Side-chain replacements in a nanobody against an archaeal thioredoxin

The target is a thioredoxin from a Thermoproteota archaeon: MVGELEDEELERILEKKYKEILKEFEKAKLKYGKPIVLNSNNFDEYIHKAKFAIIDFWAEWCMPCKIIAPIIEELAREYPDVLFGKVNVDENPDLAERFYVSAIPTLIIFKNGEYRDRIVGVIPKIKLQKLINSYRRI

The starting nanobody is: QVQLQESGGGLVQPGGSLRLSCAASGSDFSRYAFGWYRQPPGKQREWVATITSRGSTNYADSVKGRFAISRDNAKNTVYLQMNDLKPEDTAVYYCNADRGPYQSWGQGTQVTVSS

Predicted complex (target, then binder):
């Protein structure tokens, strides 16, 4: 009798734990792993869902932006829990204006949906990694 | 710099509707993105909706299909139409004016959804 009740309670605990594991597995499938194209219609939704985000403001005519692009792709793979967003300033002039983006490339850093910092111009991968690690620790 | 004043909060029954208003004063209303945030009792302030300077809208999942943000540039006013209200919508609602690193906040308006 007592053992049967403890076995039933253990089964409930295991079922709850199993559901939690499945839910976290489904969340892991939704992790980024690559740069995400952002625009005026999805920017705020993505920013407010992400714990940490780096947003690359760029344009097709911007040659230094092409130096940053592969760095962002590598970091997106290395930090799949970090939102690496790309905003084309010619297609999204309102976002560029909102964030005072007057030179490109510009990387803007968000934490918990809040503006934290910006980097104007090209930055080496290792320096950007150090910055990411610093903001994630805080 | 813009100054913000919310209004339109109150007590409403579940399933009811309210329309919040945010009056903005100062320069350059049309250049700002505006947002609504809310702070439920004992919880952190959370994002609800944003409307960009060009009129694009974004919503938190919890309010999609029930809430609608809008702006009237002629009246320098932002609105939040809240339909099908639920007890979990109870919060102080704040208006926010957003120019990236430069943000302004209203003082908030209380919305209470209770029988």
């Amino acid at each position: 009798m007592v053992g049967e009740l403890e076995d039933e309670e253990l089964e409930r605990i295991l079922e709850k734990k199993y559901k939690e594991i499945l839910k976290e597995f489904e969340k892991a499938k939704l992790k980024y792993g690559k740069p995400i194209v952002l625009n005026s219609n999805n920017f705020d939704e993505y920013i407010h869902k992400a714990k940490f985000a780096i947003i690359d403001f760029w344009a097709e005519w911007c040659m230094p932006c092409k130096i940053i692009a592969p760095i962002i792709e590598e970091l997106a793979r290395e930090y799949p829990d970090v939102l690496f967003g790309k905003v084309n300033v010619d297609e999204n002039p309102d976002l560029a204006e909102r964030f005072y983006v007057s030179a490109i490339p510009t990387l803007i850093i968000f934490k918990n949906g809040e503006y934290r910092d910006r980097i104007v111009g090209v930055i080496p991968k290792i320096k950007l990694q150090k910055l990411i690690n610093s903001y994630r620790r805080i | 710099q813009v100054q913000l004043q919310e209004s339109g909060g109150g007590l409403v029954q579940p399933g009811g509707s309210l329309r919040l208003s945010c009056a903005a004063s100062g320069s350059d209303f049309s250049r700002y993105a505006f947002g609504w945030y809310r702070q439920p009792p004992g919880k952190q302030r959370e994002w609800v909706a944003t409307i960009t300077s060009r009129g694009s809208t974004n919503y938190a999942d919890s309010v999609k299909g029930r809430f609608a943000i809008s702006r009237d540039n002629a009246k320098n006013t932002v609105y939040l139409q809240m339909n099908d209200l639920k007890p979990e919508d109870t919060a102080v609602y704040y208006c926010n004016a957003d120019r990236g690193p430069y943000q302004s906040w209203g003082q908030g308006t209380q919305v209470t959804v209770s029988s």

The site on the target is largely helical. One stretch runs from Ser40 to Lys49 and another from Pro93 to Tyr100, with strand residues Tyr115 and Arg118 alongside. Nothing here is measured: all structures and effects on binding are a model's predictions.

Numbering is sequential along each chain, not by an antibody scheme. Replacements are always in the nanobody, and each mutant is built on and compared with the incumbent, the best design so far.

1. Phenylalanine 34 to valine in CDR1, with glutamine 103 to serine in CDR3, is predicted to be deleterious. Neither position holds steady contact with the target, before or after. The binder's Asn58 loses a hydrogen bond to the backbone of target Glu45, so any effect is presumably indirect.

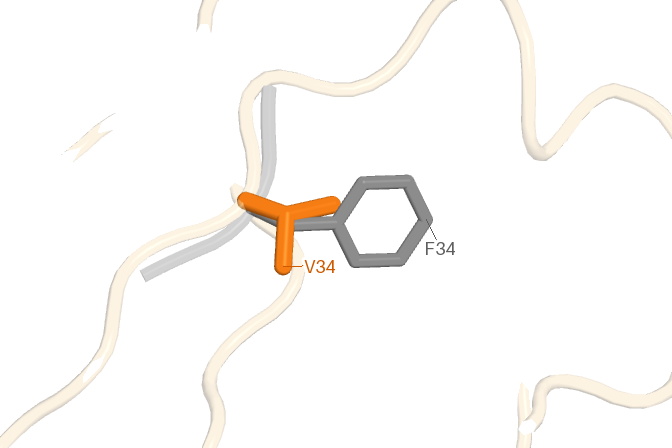
Phenylalanine 34 to valine, with the old side chain gray and the new one orange; target residues, blue in close-ups, are too distant to appear. In every panel, a dashed line is a polar contact in that particular model; the discussion ignores those that don't recur across predictions.

2. With aspartate 98 to threonine and glycine 100 to methionine, both in CDR3, predicted binding is improved. Position 98 trades a salt bridge with target Arg98 for packing against it. Methionine keeps glycine's backbone hydrogen bond to that arginine and adds packing on target Arg98, Phe99 and Tyr115. Covering this partly aromatic surface plausibly outweighs the lost ion pair, though the replacements are not separated. This mutant becomes the incumbent.

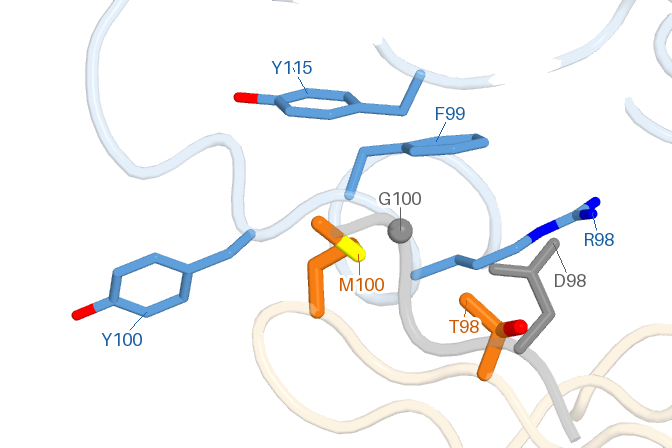
Aspartate 98 to threonine and glycine 100 to methionine, with target Arg98, Phe99, Tyr100 and Tyr115.

3. Phenylalanine 34 to valine, now with threonine 52 to serine in CDR2, is predicted to bind better. Position 34 still has no steady contact. Serine keeps the hydrogen bond to target Asp94 but gives up threonine's packing there, while the binder's Asn58 gains hydrogen bonds to the backbone of target Asp44 and Glu45. CDR2 may be settling differently. Neither replacement can be credited alone, and both are carried forward.

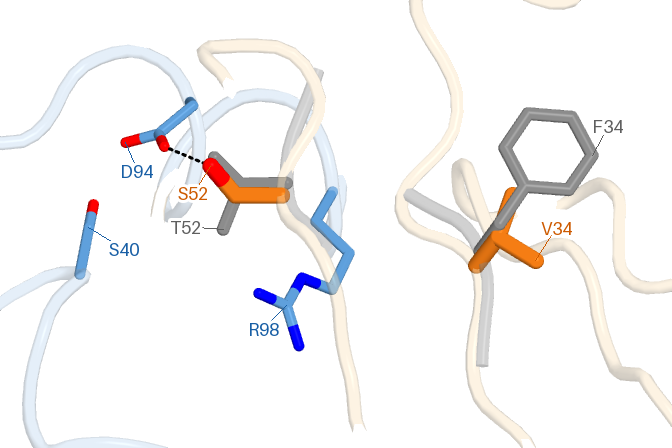
Threonine 52 to serine and phenylalanine 34 to valine, with target Ser40, Asp94 and Arg98.

4. Threonine 50 to glutamine in CDR2 is computed to be unfavorable. Both residues pack on target Asp44, but the binder's Asn58 loses the two hydrogen bonds it has just gained. The longer side chain may crowd this part of the interface.

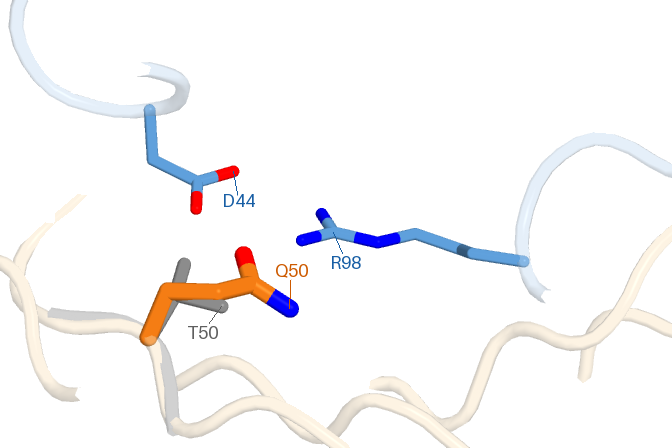
Threonine 50 to glutamine, with target Asp44 and Arg98.

5. Glutamine 103 to serine, this time alone, is predicted to be neutral. Neither side chain engages the target steadily, which fits the result. The incumbent keeps glutamine.

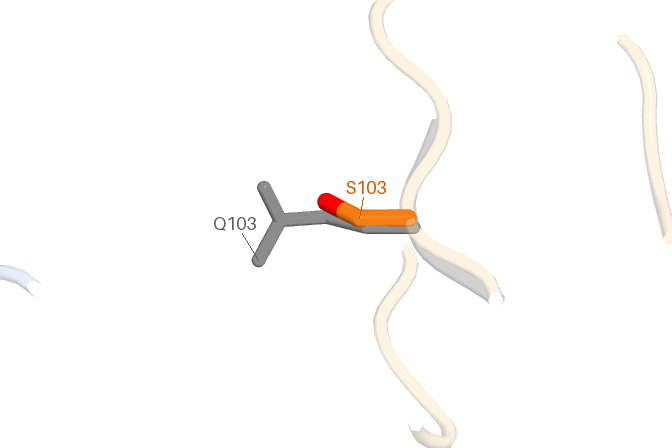
Glutamine 103 to serine, with no target residue near enough to draw.

6. With threonine 98 to glutamate, predicted affinity falls sharply. Threonine packs on target Arg98, whereas the mutant cannot be placed on the target with confidence. Charge alone is an unlikely cause, since the starting aspartate forms a salt bridge here. Glutamate may simply be too long.

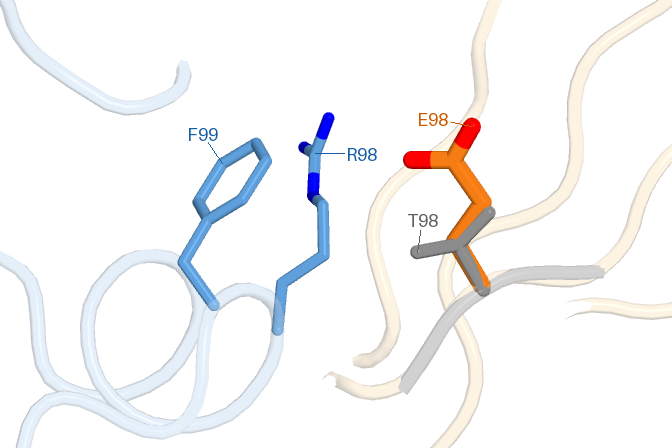
Threonine 98 to glutamate, laid onto the incumbent's pose, with target Arg98 and Phe99.

7. Arginine 54 to glycine in CDR2, with methionine 100 to glycine, is predicted to bind far worse. Position 54 no longer rests on target Pro93 and Asp94, and position 100 keeps only its backbone hydrogen bond. The pose shifts, and the binder's Ser56 leaves target Ser40 and Asn41. Removing two packing side chains probably explains the drop, but their shares are unknown.

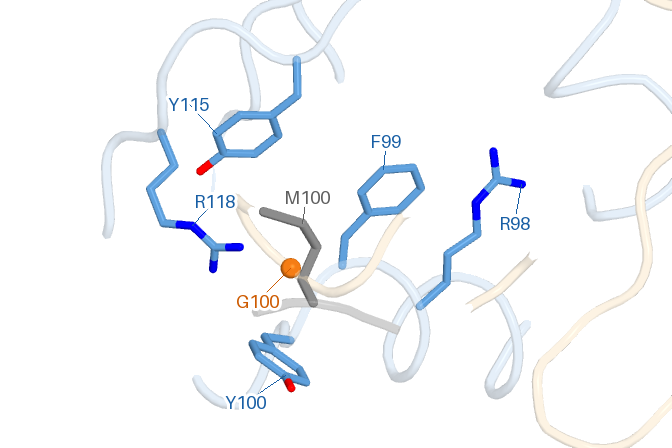
Methionine 100 to glycine, with target Arg98, Phe99, Tyr100, Tyr115 and Arg118.

8. Serine 52 to glutamine is predicted to be beneficial. In place of serine's hydrogen bond to target Asp94, glutamine packs on target Ser40 and Asp94 and hydrogen bonds to target Asp44 and Arg98. Its amide both donates and accepts, so it can link an acid on one stretch of the site to a base on the other. That bridge is the likely source of the gain, even though the binder's Thr98 stops packing on target Arg98. This is the new incumbent.

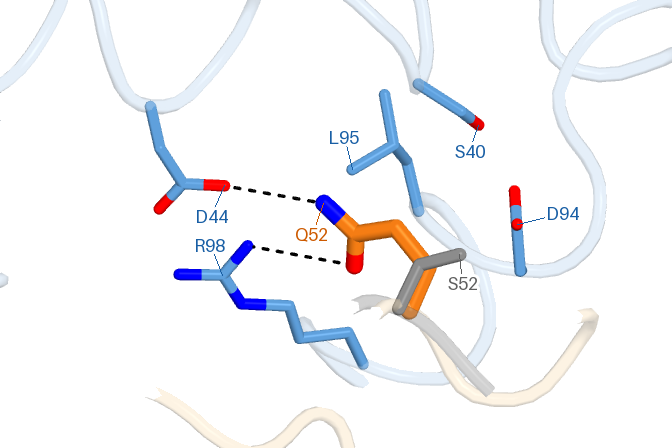
Serine 52 to glutamine, with target Ser40, Asp44, Asp94, Leu95 and Arg98.

9. With serine 53 to tyrosine and tyrosine 59 to tryptophan, both in CDR2, predicted binding is reduced. Tyr53 packs on target Asp94 and Glu97, which serine only grazes, and position 59 stays at the fringe of target Glu45. The binder's Arg31 stops packing on Glu97, perhaps displaced by the new ring. Added contact need not be a net gain.

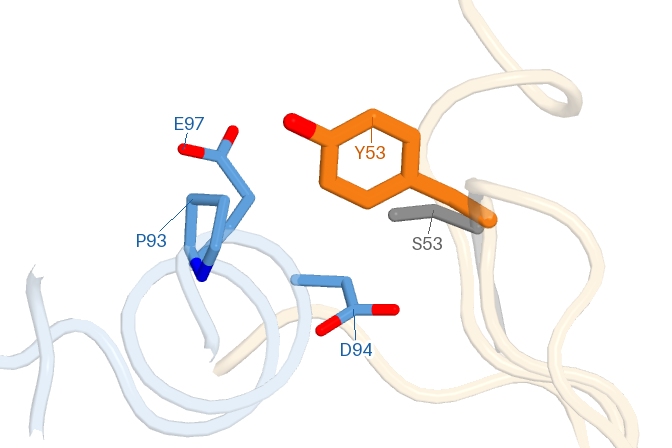
Serine 53 to tyrosine, with target Pro93, Asp94 and Glu97.

10. Tyrosine 59 to histidine, with arginine 99 to glycine in CDR3, is computed to be strongly unfavorable. Position 59 remains peripheral. Glycine removes the salt bridge from the binder's Arg99 to target Glu97, and the binder's Arg31 loses its own bridge to that glutamate. Leaving this acid without either partner is the likelier cause, though the pair is not separated.

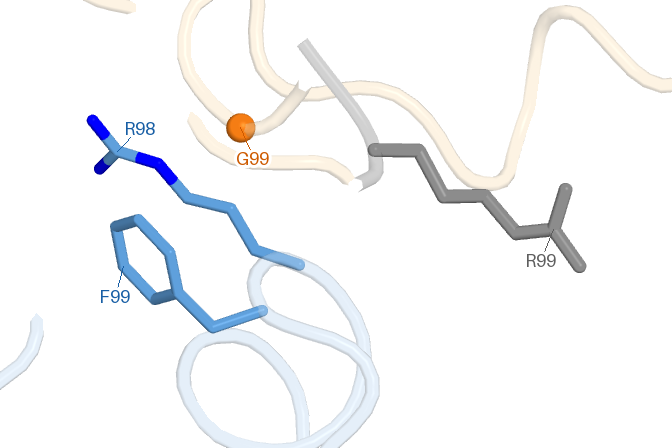
Arginine 99 to glycine, with the old binder laid onto the new pose, beside target Arg98 and Phe99.

11. Threonine 50 to aspartate, with serine 56 to alanine in CDR2, is predicted to be severely deleterious. In the incumbent, Thr50 packs on and hydrogen bonds to target Asp44, while Ser56 rests on target Ser40. The mutant has no reliable pose. A carboxylate facing Asp44 would be repelled, although alanine may also contribute.

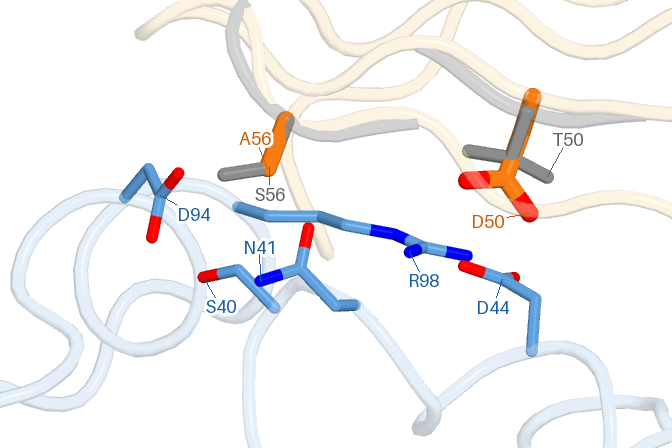
Threonine 50 to aspartate and serine 56 to alanine, laid onto the incumbent's pose, with target Ser40, Asn41, Asp44, Asp94 and Arg98.

12. With serine 53 to aspartate, predicted affinity falls steeply. Serine only brushes target Asp94 and Glu97, yet the mutant finds no convincing placement. A further acid beside those two probably repels them, so even a position with little contact can be constrained by charge.

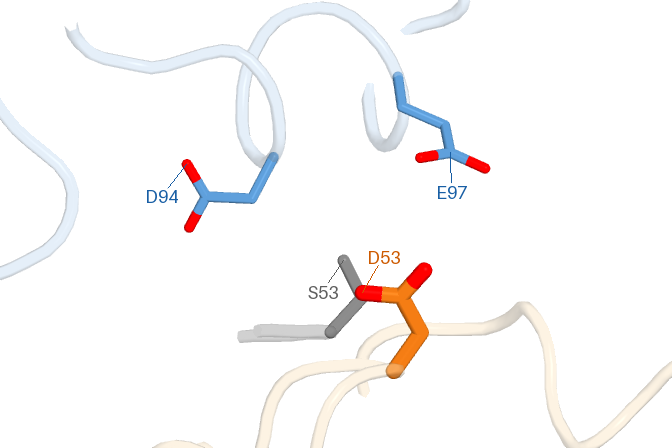
Serine 53 to aspartate, with target Asp94 and Glu97.

13. Glutamine 52 to arginine is predicted to bind much worse. Glutamine bridges target Asp44 and Arg98, and with arginine the pose becomes uncertain. Although acids lie nearby, arginine is bulkier, cannot accept a hydrogen bond from target Arg98 and shares its charge, any of which could account for the loss.

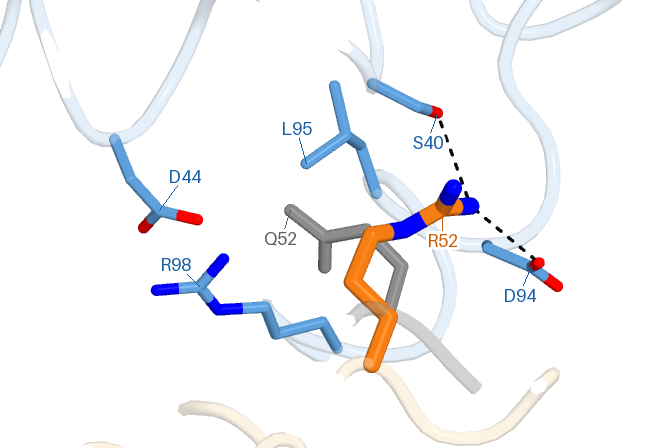
Glutamine 52 to arginine, with target Ser40, Asp44, Asp94, Leu95 and Arg98.

14. Serine 56 to isoleucine, with threonine 57 to arginine in CDR2, is computed to be unfavorable. Isoleucine extends the packing from target Ser40 to Asn41, while position 57 loses its faint contact with Asn41. The binder's Asn58 gives up packing on target Asn42 and hydrogen bonds to the backbone of target Asp44 and Glu45, which may cost more than isoleucine adds.

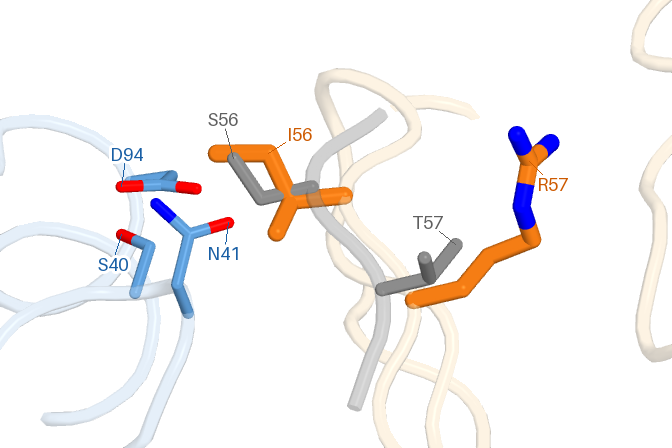
Serine 56 to isoleucine and threonine 57 to arginine, with target Ser40, Asn41 and Asp94.

15. With serine 56 to arginine and threonine 57 to leucine, predicted binding is reduced. Arginine packs on target Ser40 and Asn41, and leucine, like threonine, hardly reaches Asn41. No contact is lost, so the contacts leave the decline unexplained.

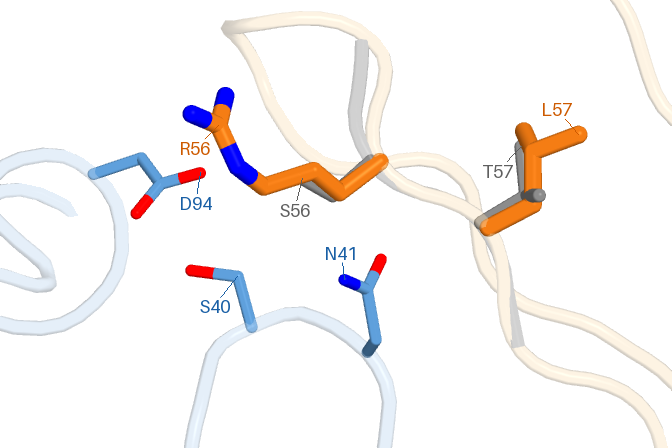
Serine 56 to arginine and threonine 57 to leucine, with target Ser40, Asn41 and Asp94.

16. Arginine 54 to methionine, with tyrosine 59 to asparagine, is predicted to be strongly deleterious. Arginine lies against target Pro93 and Asp94, tyrosine only skims target Glu45, and the mutant has no dependable pose. Methionine offers length without charge, hinting that a positive residue suits this acidic region, but asparagine's part cannot be excluded.

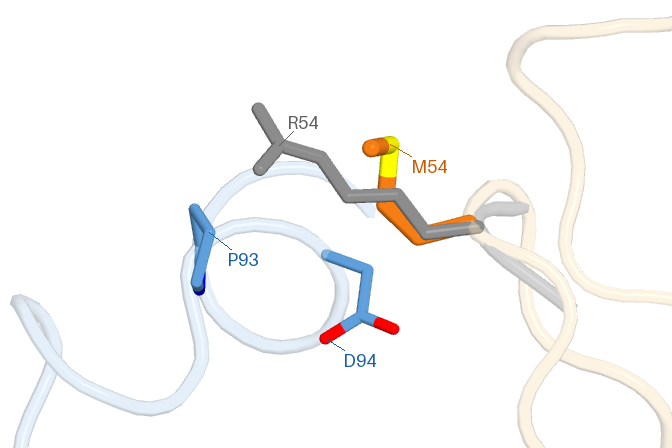
Arginine 54 to methionine, laid onto the incumbent's pose, with target Pro93 and Asp94.

17. With tyrosine 59 to arginine, predicted binding is essentially unchanged. Like tyrosine, arginine scarcely meets target Glu45, and it forms no salt bridge. This tolerance suggests, without proving it, that the accompanying replacements drive the losses in mutants 9, 10 and 16. Tyrosine stays.

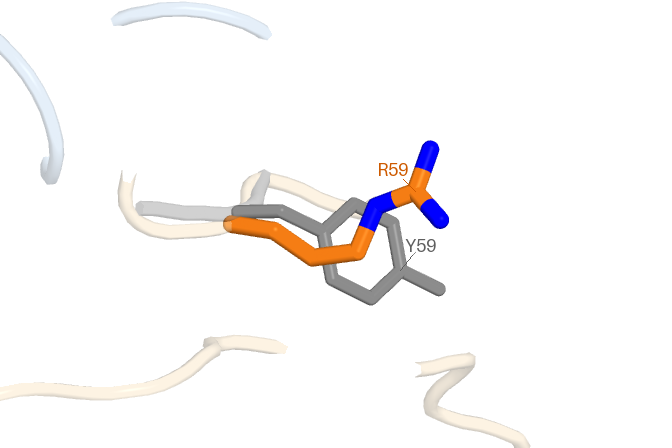
Tyrosine 59 to arginine, with no target residue close enough to show.

18. Methionine 100 to glutamate is predicted to bind worse. Glutamate keeps the backbone hydrogen bond to target Arg98 and the packing on target Phe99 and Tyr115, but no longer packs on that arginine. The binder's Arg99 also loses its salt bridge to target Glu97. An uncharged, hydrophobic side chain seems to suit this surface better.

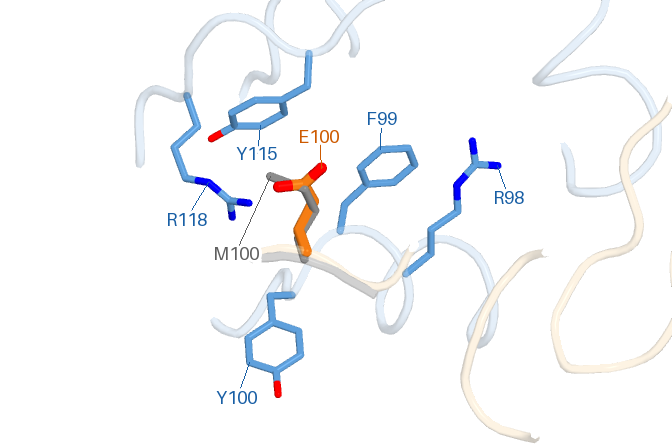
Methionine 100 to glutamate, with target Arg98, Phe99, Tyr100, Tyr115 and Arg118.

The best design overall is mutant 8, which carries phenylalanine 34 to valine, threonine 52 to glutamine, aspartate 98 to threonine and glycine 100 to methionine. It is predicted to bind far better than the starting nanobody, and its interface is modelled with confidence.

Its sequence is: QVQLQESGGGLVQPGGSLRLSCAASGSDFSRYAVGWYRQPPGKQREWVATIQSRGSTNYADSVKGRFAISRDNAKNTVYLQMNDLKPEDTAVYYCNATRMPYQSWGQGTQVTVSS

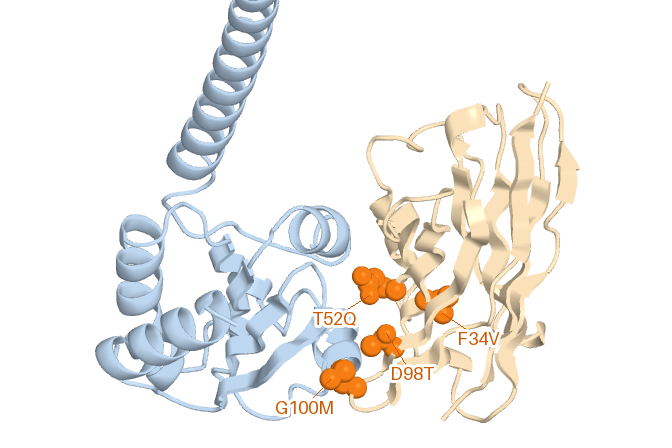
The final complex, with the target pale blue, the binder pale orange and side chains that differ from the start as orange spheres.

The predictions favor a binder that engages both stretches of the site. At binder position 52, they favor a neutral amide able to link target Asp44 and Arg98. At 100, they favor a long hydrophobic side chain over target Arg98, Phe99 and Tyr115, with a short residue at 98. Binder arginines appear worth keeping at 31 and 99, paired with target Glu97, and at 54, against target Pro93 and Asp94. Small hydroxyl residues at 50, 53 and 56 fare best, and the binder's Asn58 supplies hydrogen bonds to the target's backbone. Framework residues, never varied here, complete the modelled interface: Tyr37 and Trp47 meet target His48, while Asp61 and Lys64 pair with target Lys49 and Glu45, respectively.

The predictions disfavor acids facing the target's acids at binder positions 50 and 53, glutamate at 98 or 100, and arginine at 52. Mutants that enlarge 50, 53 or 56, or reduce packing side chains to glycine, also fare poorly, although most carry a second replacement. The lone replacements at 59 and 103 make little predicted difference.